# Binder design against a hemerythrin-like protein

The target is a hemerythrin-like metal-binding protein from Pseudodesulfovibrio.

Target sequence: MTEQLLWTETSSVGVESIDEQHKQIVEIANRLFREIVRDTGVESIFEILDEMARYAEQHFAYEENLLKEHGFPSDKLKQHLAEHQALTAQVHDFIQKARLDNDLIDLEVYDFLRDWMNDHLSRTDKEYALFLSSRGVR

Starting minibinder sequence: MEEVIKFLRTIKGITKLDFEMLVQLYEKYINGELKKGSLPFKLFVHLIKKYGKDANPYFAEVIREAKQ

Backbone model:
């Protein structure tokens, strides 16, 4: 019984394009968790992690440009960018380690993704959602 | 399954993801679908250990299998 576990707990930020991208990130993460449970092979897990990294980078770039376009405060934007860079680096580090030692992919990746999804989608979204809403961005 | 689900809901601080994963992994375990030493088995043991003694009533056998 595989479900969309993470999205059902996440509130919309009120911007349709951002919400759709967040739903896609959640879908990729849920696919990864399903593949771990199904034990279909480490290569399918690597492919999903690569997809996660690429989509996250595109999503972060989109968020960044949208916030810049609407005048999000530069000091908060710098902090937001630093969070994105740290998260992207961690995903790439996991992929790199996992390809060198297949036994390491599993538990640290699960813990990282669980914690990141819970923190980023629930906390970071609130910081800029009010700003974008105040600008009438939908 | 209902007894384990009810028990898991009593674990303080359990995340929704961990809860759902424990339910799915336990279901595979009781159906004989969880190979010892496989990635999902290792994840199952990992999650059981994370919640410590709170998880022991239903999962002690899994921990014993993991040691052998």
């Amino acid at each position: 019984m595989t479900e969309q576990l993470l999205w059902t707990e996440t509130s919309s930020v009120g911007v349709e394009s951002i919400d759709e991208q967040h739903k896609q990130i959640v879908e990729i993460a849920n696919r990864l968790f399903r593949e771990i449970v199904r034990d279909t092979g480490v290569e399918s897990i690597f492919e999903i992690l690569d997809e996660m990294a690429r989509y996250a980078e595109q999503h972060f770039a989109y968020e960044e440009n949208l916030l810049k376009e609407h005048g999000f405060p530069s000091d908060k934007l710098k902090q937001h960018l630093a969070e994105h860079q740290a998260l992207t680096a961690q995903v790439h580090d996991f992929i790199q380690k996992a390809r060198l030692d297949n036994d390491l992919i599993d538990l640290e990746v699960y813990d990282f993704l669980r914690d990141w999804m819970n923190d980023h989608l629930s906390r970071t979204d609130k910081e800029y959602a009010l700003f974008l809403s105040s600008r009438g961005v939908r | 399954m209902e007894e384990v689900i009810k028990f898991l809901r009593t674990i303080k601080g359990i995340t929704k993801l961990d809860f759902e994963m424990l339910v799915q992994l336990y279901e595979k375990y009781i159906n004989g679908e969880l190979k010892k030493g496989s990635l999902p088995f290792k994840l199952f043991v990992h999650l059981i250990k994370k919640y410590g003694k709170d998880a022991n009533p239903y999962f002690a056998e899994v921990i014993r299998e993991a040691k052998q």

All structures and binding effects described here are computed predictions; nothing has been measured.

1. Binder Lys16 grazes target Leu5 and Thr8, while binder His46 rests against target Leu107 and Asp111, hydrogen-bonding to the latter. What happens with alanine in place of Lys16 and serine in place of His46?

Prediction: The pair is predicted to weaken binding, so the starting sequence remains the working design. Ala16 has no steady contact, and Ser46 keeps only Leu107. Serine is probably too short to reach Asp111, and new binder backbone hydrogen bonds to target Tyr110 apparently do not compensate, though either replacement could be responsible.

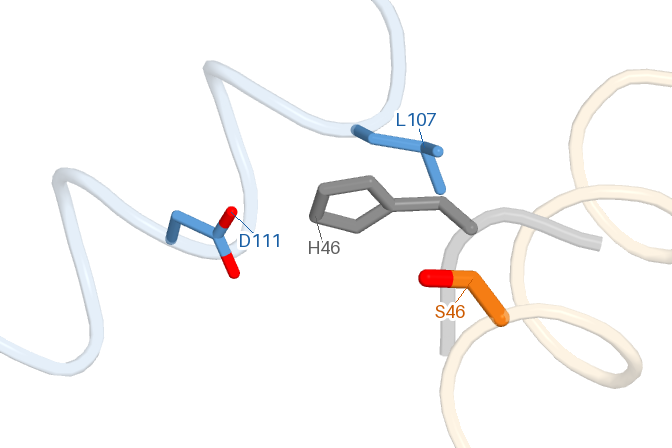
Serine in place of binder His46 near target Leu107 and Asp111, with the old side chain gray, the new one orange and target residues blue. Only one of the repeated predictions is pictured each time, with dashes for its possible hydrogen bonds; the text counts only contacts that most of the models share.

2. Binder Leu43 lies against target Leu107 and Tyr110, and binder Lys16 brushes target Leu5 and Thr8. What follows from phenylalanine in place of Leu43 and glutamate in place of Lys16?

Prediction: Binding is predicted to weaken, and the binder can no longer be placed reliably on the target. The ring may crowd the space that leucine fills, but its effect cannot be separated from the charge reversal.

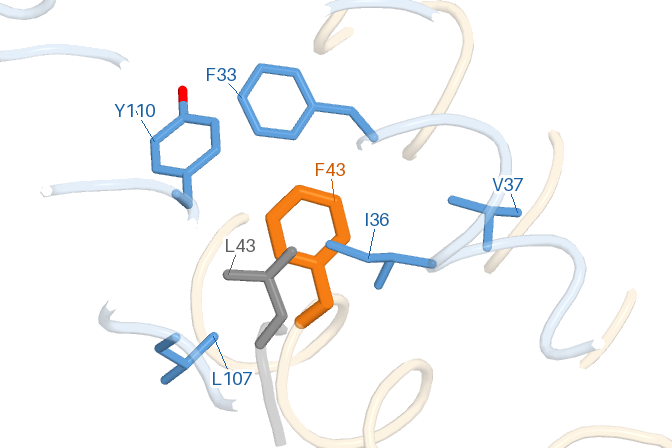
Phenylalanine in place of binder Leu43, with target Phe33, Ile36, Val37, Leu107 and Tyr110.

3. Binder Gln24, in helix 2, makes only glancing contact with target Leu5 and Val37. What does glutamate in place of Gln24 do?

Prediction: It is predicted to weaken binding. Glu24 forms a salt bridge with target Arg34 and presses on Val37, while binder Lys42 pairs with target Asp106. The binder also shifts on the target, which may cost more than the new charge pairs supply.

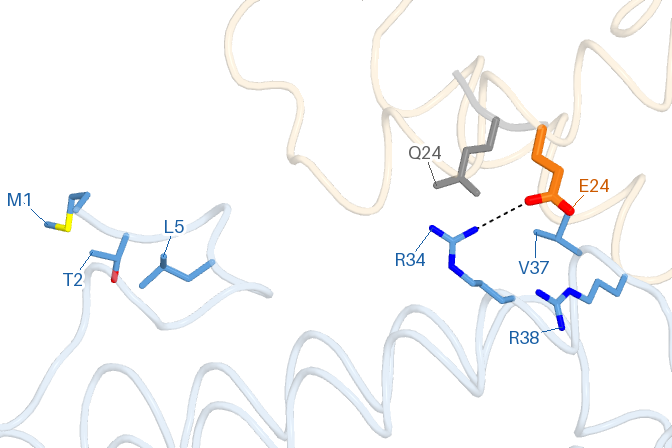
Glutamate in place of binder Gln24, with target residues including Leu5, Arg34 and Val37.

4. Binder Leu47, in helix 3, sits against target Tyr110. How does the design fare with tryptophan in place of Leu47?

Prediction: This replacement is predicted to weaken binding greatly. No dependable bound arrangement emerges, plausibly because the space beside Tyr110 cannot hold a bulky indole ring.

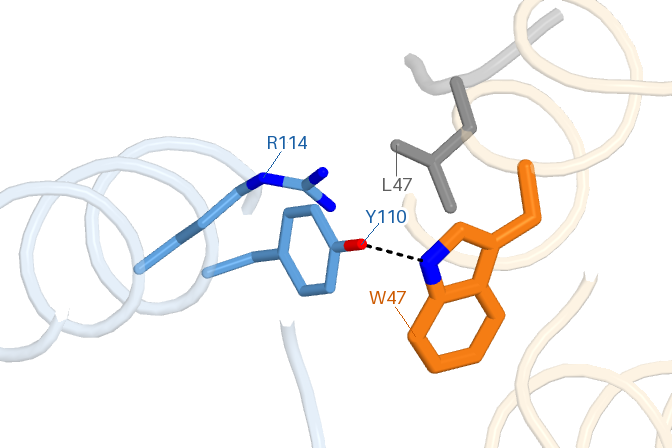
Tryptophan in place of binder Leu47, with target Tyr110 and Arg114.

5. Neither binder Tyr29, in helix 2, nor binder Lys53, in a loop, touches the target consistently. What comes of phenylalanine in place of Tyr29 and leucine in place of Lys53?

Prediction: Together they are predicted to weaken binding. Neither gains a contact, while binder Asp18 loses its salt bridge to target Arg114 and binder His46 lets go of target Asp111. An indirect effect on how the binder's helices sit could explain this.

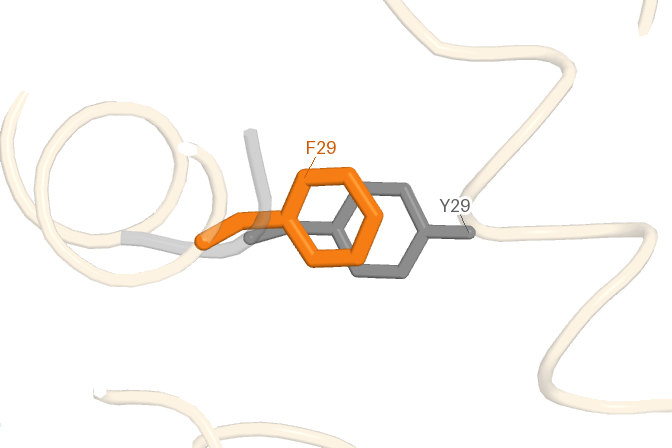
Phenylalanine in place of binder Tyr29, with no target residue close enough to draw.

6. Binder Leu17, in helix 2, nestles among target Leu6, Phe33, Tyr110 and Arg114. What is the effect of tyrosine in place of Leu17?

Prediction: Binding is predicted to stay about the same, and the working design keeps leucine. Tyr17 lies against target Leu5, Arg114, Met117 and Asn118, and its backbone hydrogen-bonds to Tyr110. It leaves Leu6 and Phe33, so gains and losses may cancel.

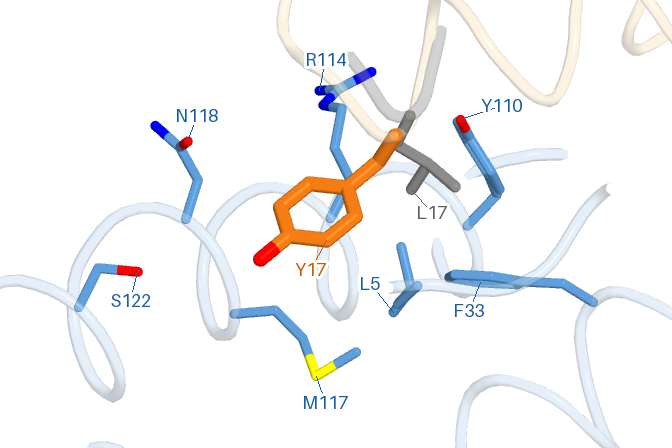
Tyrosine in place of binder Leu17, with target residues including Tyr110, Arg114, Met117 and Asn118.

7. In helix 2, binder Met21 spans target Phe33, Val37 and Tyr110, and binder Lys16 skims target Leu5 and Thr8. What happens with isoleucine in place of Met21 and proline in place of Lys16?

Prediction: The combination is predicted to weaken binding. Ile21 keeps Phe33 and Val37 but misses Tyr110, Pro16 only grazes target Glu3 and Gln4, and binder His46 loses its packing against target Asp111. Isoleucine probably lacks methionine's reach, although proline may also contribute.

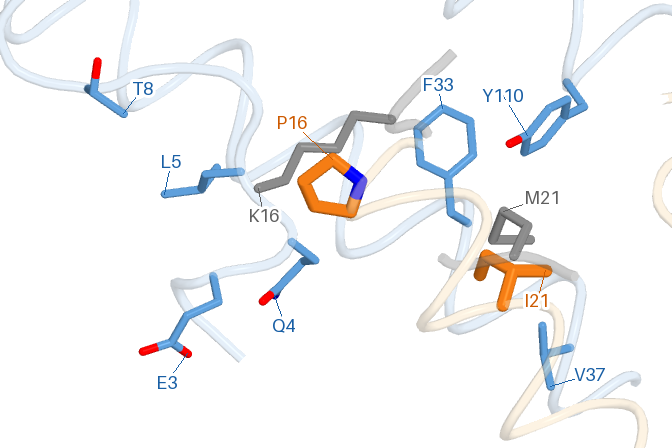
Isoleucine in place of binder Met21 and proline in place of Lys16, with target residues including Glu3, Gln4, Phe33, Val37 and Tyr110.

8. Binder Ser38, in a loop, lightly touches target Asp39, as binder Lys16 does target Leu5 and Thr8. What about asparagine in place of Ser38 and leucine in place of Lys16?

Prediction: These replacements are predicted to weaken binding. Leu16 settles against Leu5, and Asn38 meets Asp39 with a hydrogen bond. Binder His46 loses its packing against target Asp111, which may matter, but the contacts offer no clear explanation.

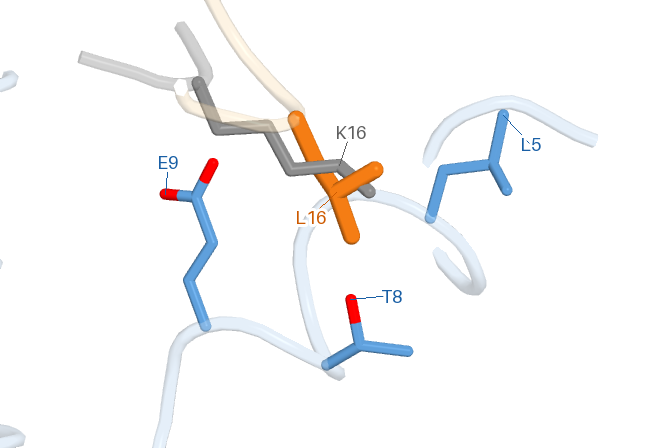
Leucine in place of binder Lys16, with target Leu5, Thr8 and Glu9.

9. Binder Lys28 leans on target Val37, and binder His46 touches target Leu107 and hydrogen-bonds to target Asp111. What results from tryptophan in place of Lys28 and phenylalanine in place of His46?

Prediction: Binding is predicted to weaken sharply, with no trustworthy placement of the binder. Phenylalanine cannot supply histidine's hydrogen bond, and tryptophan adds considerable bulk; either or both could be the cause.

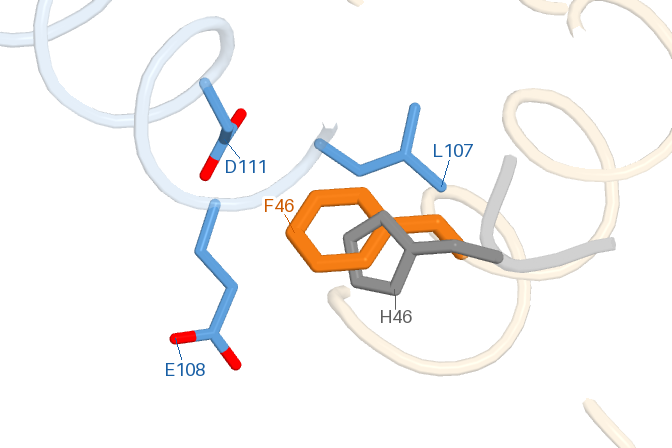
Phenylalanine in place of binder His46, with target Leu107, Glu108 and Asp111.

10. Binder Leu17 contacts target Leu6, Phe33, Tyr110 and Arg114. What does isoleucine in place of Leu17 do?

Prediction: It is predicted to strengthen binding, and Ile17 enters the working design. It keeps Phe33, Tyr110 and Arg114 and exchanges Leu6 for target Met117. Branching nearer the backbone may suit this largely nonpolar site. Reaching Met117 is unlikely to be the whole reason, since tyrosine does so without benefit.

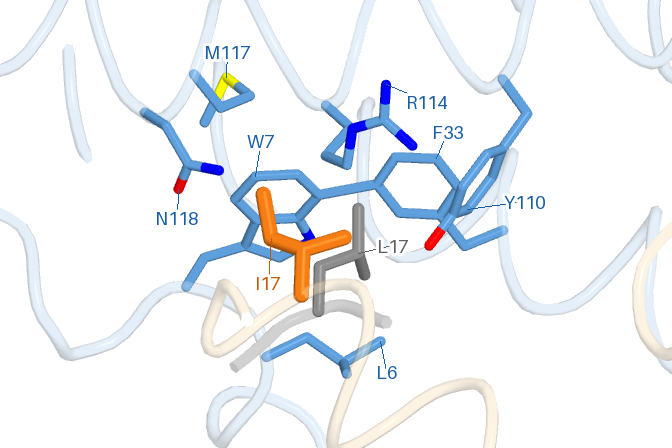
Isoleucine in place of binder Leu17, with target residues including Phe33, Tyr110, Arg114 and Met117.

11. In the working design, binder loop residue Thr15 rests on target Asn118, and binder Lys42, in helix 3, grazes target Leu107. What follows from aspartate in place of Thr15 and arginine in place of Lys42?

Prediction: The pair is predicted to strengthen binding, and both are carried forward. Asp15 hydrogen-bonds to Asn118 and lies against target Arg114, while Arg42 forms a salt bridge with target Asp106. The backbones of binder Ile17 and Asp18 gain hydrogen bonds to target Tyr110, though Ile17 leaves target Met117. Better charge matching is a likely reason, but neither replacement can be credited alone.

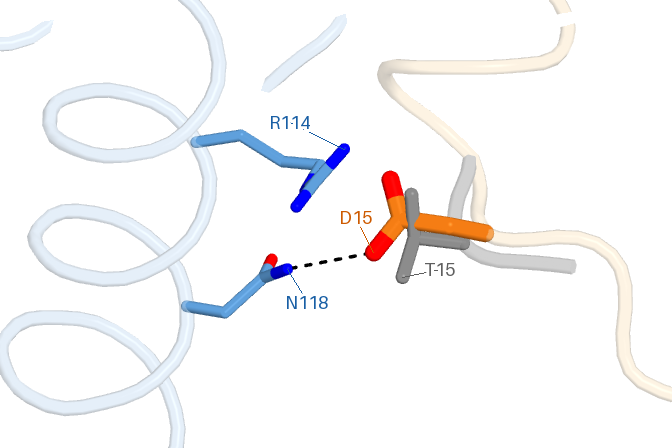
Aspartate in place of binder Thr15, with target Arg114 and Asn118.

12. Along helix 2, binder Glu20 hydrogen-bonds to target Thr2 and touches target Leu5, and binder Leu25 meets target Val37. How does the design fare with isoleucine in place of both Glu20 and Leu25?

Prediction: Binding is predicted to strengthen, and the working design takes both. Ile20 lies against target Glu3 and Leu5, and Ile25 keeps Val37. Elsewhere in the binder, Ile17 regains target Met117, Met21 adds target Ile36, and Lys28 hydrogen-bonds to the backbone of Val37. Together the replacements may seat the helix more snugly.

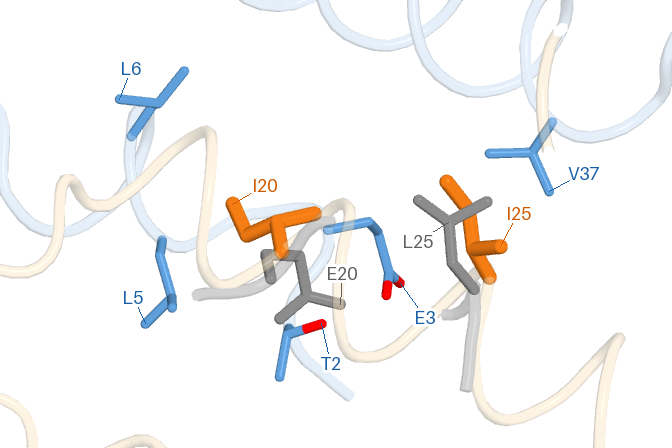
Isoleucine in place of binder Glu20 and Leu25, with target Thr2, Glu3, Leu5, Leu6 and Val37.

13. Binder Ile17 touches target Phe33, Tyr110, Arg114 and Met117, and binder Ile20 touches target Glu3 and Leu5. What happens with glutamine in place of Ile17 and glutamate in place of Ile20?

Prediction: This is predicted to weaken binding. Gln17 loses Met117 but keeps the other neighbors, with a backbone hydrogen bond to Tyr110. Glu20 hydrogen-bonds to target Thr2, and binder Ile25 slips off target Val37. A polar amide may be unwelcome beside Phe33, although the replacements are not tested separately.

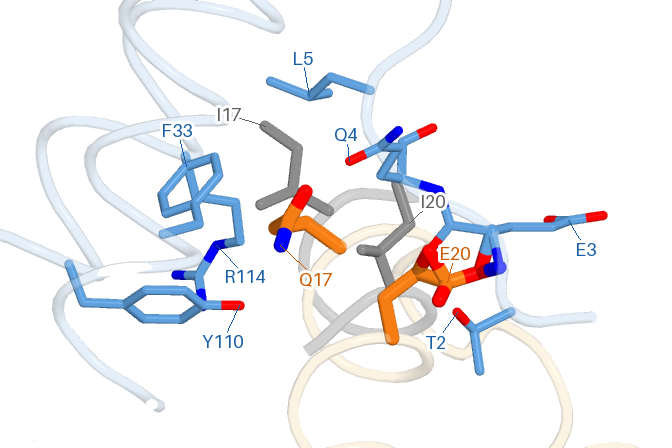
Glutamine in place of binder Ile17 and glutamate in place of Ile20, with target residues including Thr2, Phe33, Tyr110 and Arg114.

14. Binder Ile11 sits in a loop with no lasting target contact. What is the effect of valine in place of Ile11?

Prediction: Binding is predicted to be essentially unchanged, so Ile11 stays. Valine makes no steady contact either, and the small trim probably goes unfelt at the interface.

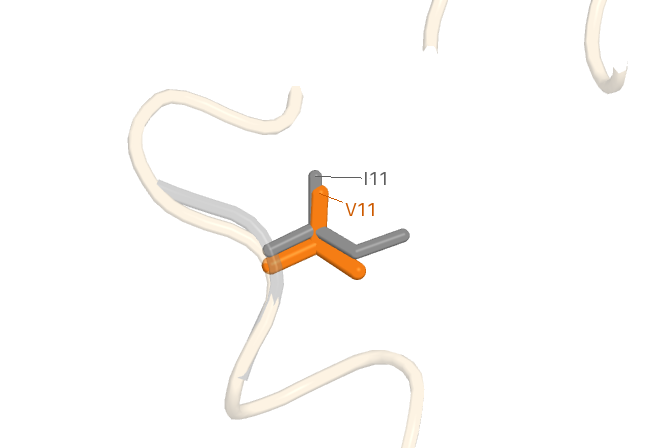
Valine in place of binder Ile11, with no target residue close enough to draw.

15. Binder Ile17 sits among target Phe33, Tyr110, Arg114 and Met117, with binder Ile20 against target Glu3 and Leu5. What about leucine in place of Ile17 and serine in place of Ile20?

Prediction: The pair is predicted to leave binding about the same and is not adopted. Leu17 trades Met117 for target Leu6, and Ser20 only skims target Thr2 and Leu5. This suggests that packing at position 20 is dispensable and that isoleucine's advantage at 17 may depend on context.

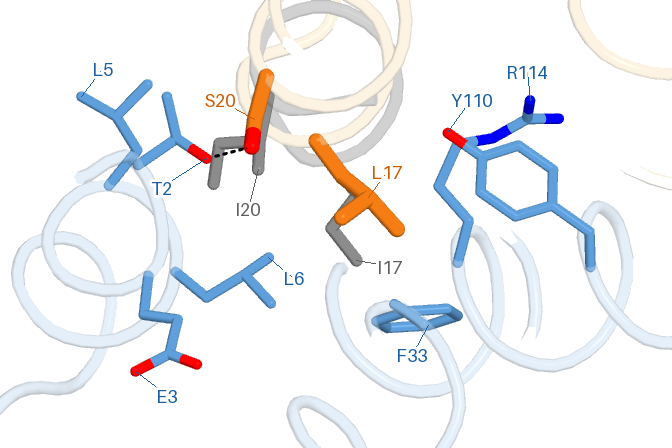
Leucine in place of binder Ile17 and serine in place of Ile20, with target residues including Leu5, Leu6, Phe33 and Tyr110.

16. Binder Asp18 forms a salt bridge with target Arg114 and hydrogen-bonds to target Tyr110 through side chain and backbone; binder Ile25 touches target Val37. What comes of proline in place of Asp18 and valine in place of Ile25?

Prediction: They are predicted to weaken binding greatly, leaving the binder's position uncertain. Proline has neither a carboxylate nor a backbone NH and can distort a helix, making it the likelier cause, though valine's share is unknown.

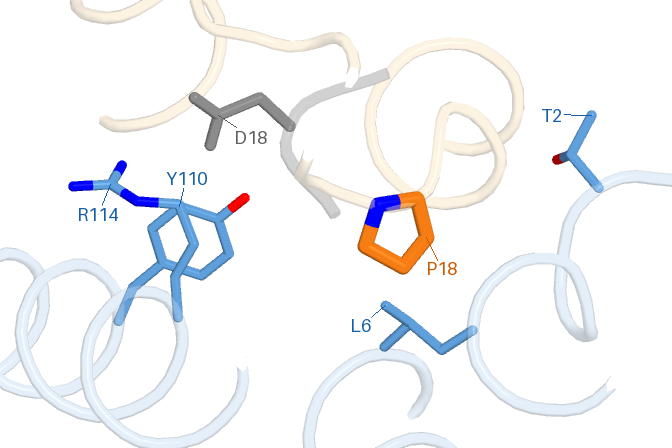
Proline in place of binder Asp18, laid onto the earlier design's pose, with target Thr2, Leu6, Tyr110 and Arg114.

17. Binder Lys16 now just brushes target Leu6. What does glutamine in place of Lys16 do?

Prediction: Binding is predicted to hold roughly level, and lysine stays. Gln16 has no steady contact, binder Arg42 gains a hydrogen bond to the backbone of target Ile105, and binder Ile17 loses target Met117. Lysine's charge seems to contribute little here.

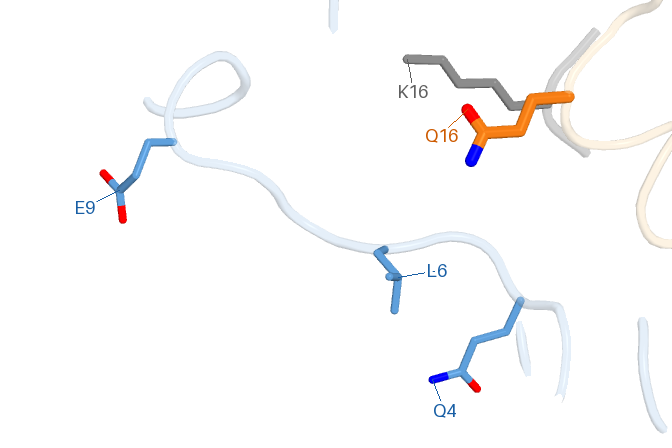
Glutamine in place of binder Lys16, with target Gln4, Leu6 and Glu9.

18. Binder Met21 fits among target Phe33, Ile36, Val37 and Tyr110. What results from phenylalanine in place of Met21?

Prediction: The replacement is predicted to weaken binding markedly. Phe21 touches the same residues, while binder Lys28 loses a hydrogen bond to the backbone of target Arg38. The contacts hardly explain so large a drop; perhaps a rigid ring fits poorly where flexible methionine can adapt.

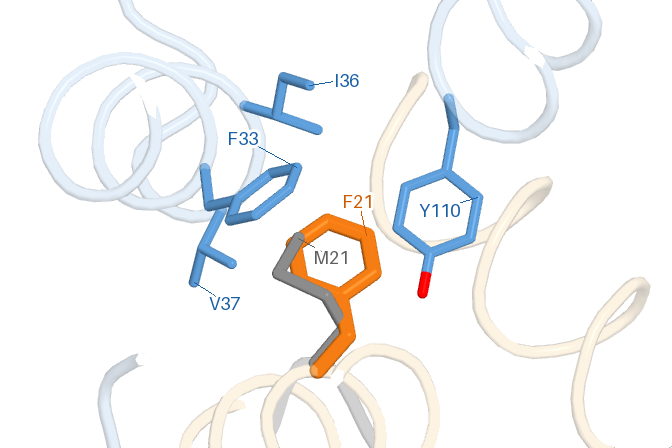
Phenylalanine in place of binder Met21, with target Phe33, Ile36, Val37 and Tyr110.

19. In helix 3, binder Leu43 rests on target Leu107 and Tyr110, and binder Lys50 lies near target Arg114, which is also positive. What happens with valine in place of Leu43 and aspartate in place of Lys50?

Prediction: Binding is predicted to weaken. Val43 keeps the same neighbors, and Asp50 removes the like-charge pairing without finding a steady partner. Valine may fill the space less well, but the contacts do not settle the cause.

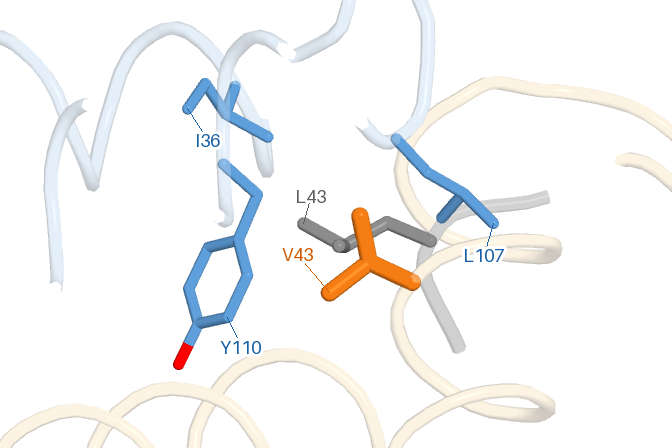
Valine in place of binder Leu43, with target Ile36, Leu107 and Tyr110.

The best design is the working design from trial 12, which carries Asp15, Ile17, Ile20, Ile25 and Arg42. It is predicted to bind far more strongly than the start, through a confidently modelled interface.

Final sequence: MEEVIKFLRTIKGIDKIDFIMLVQIYEKYINGELKKGSLPFRLFVHLIKKYGKDANPYFAEVIREAKQ

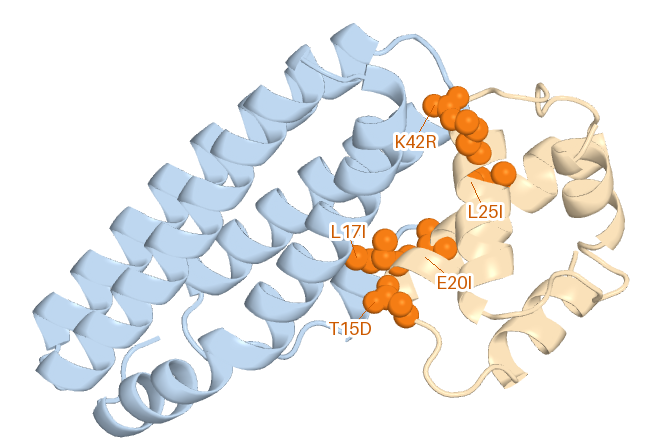
The final complex, with the target pale blue, the binder pale orange and side chains that differ from the start as orange spheres.

For this target, the predictions favor nonpolar, nonaromatic side chains over its Phe33, Ile36, Val37, Leu107 and Tyr110. On the binder, that means flexible methionine at 21, leucine at 43 and 47, and isoleucine at 17, where leucine can also serve. Isoleucines at 20 and 25 are favored as a pair, though position 20 appears less demanding. Binder Leu39 and Pro40 add cover over target Ile36 and Val37.

Around this core, the predictions favor keeping polar partners: binder Asp18 for target Tyr110 and Arg114, binder His46 for target Asp111, and binder Lys28 for the target backbone at Val37 and Arg38. Binder Asp15, beside target Arg114 and Asn118, is favored together with binder Arg42, although the latter's salt bridge does not persist in the final model.

The predictions disfavor phenylalanine at binder position 21, tryptophan at 47 and glutamate at 24. Paired replacements also counsel caution with proline at 18, aromatic rings at 28, 43 and 46, and changes away from the interface at 29 and 53. An added contact alone is no assurance of stronger predicted binding.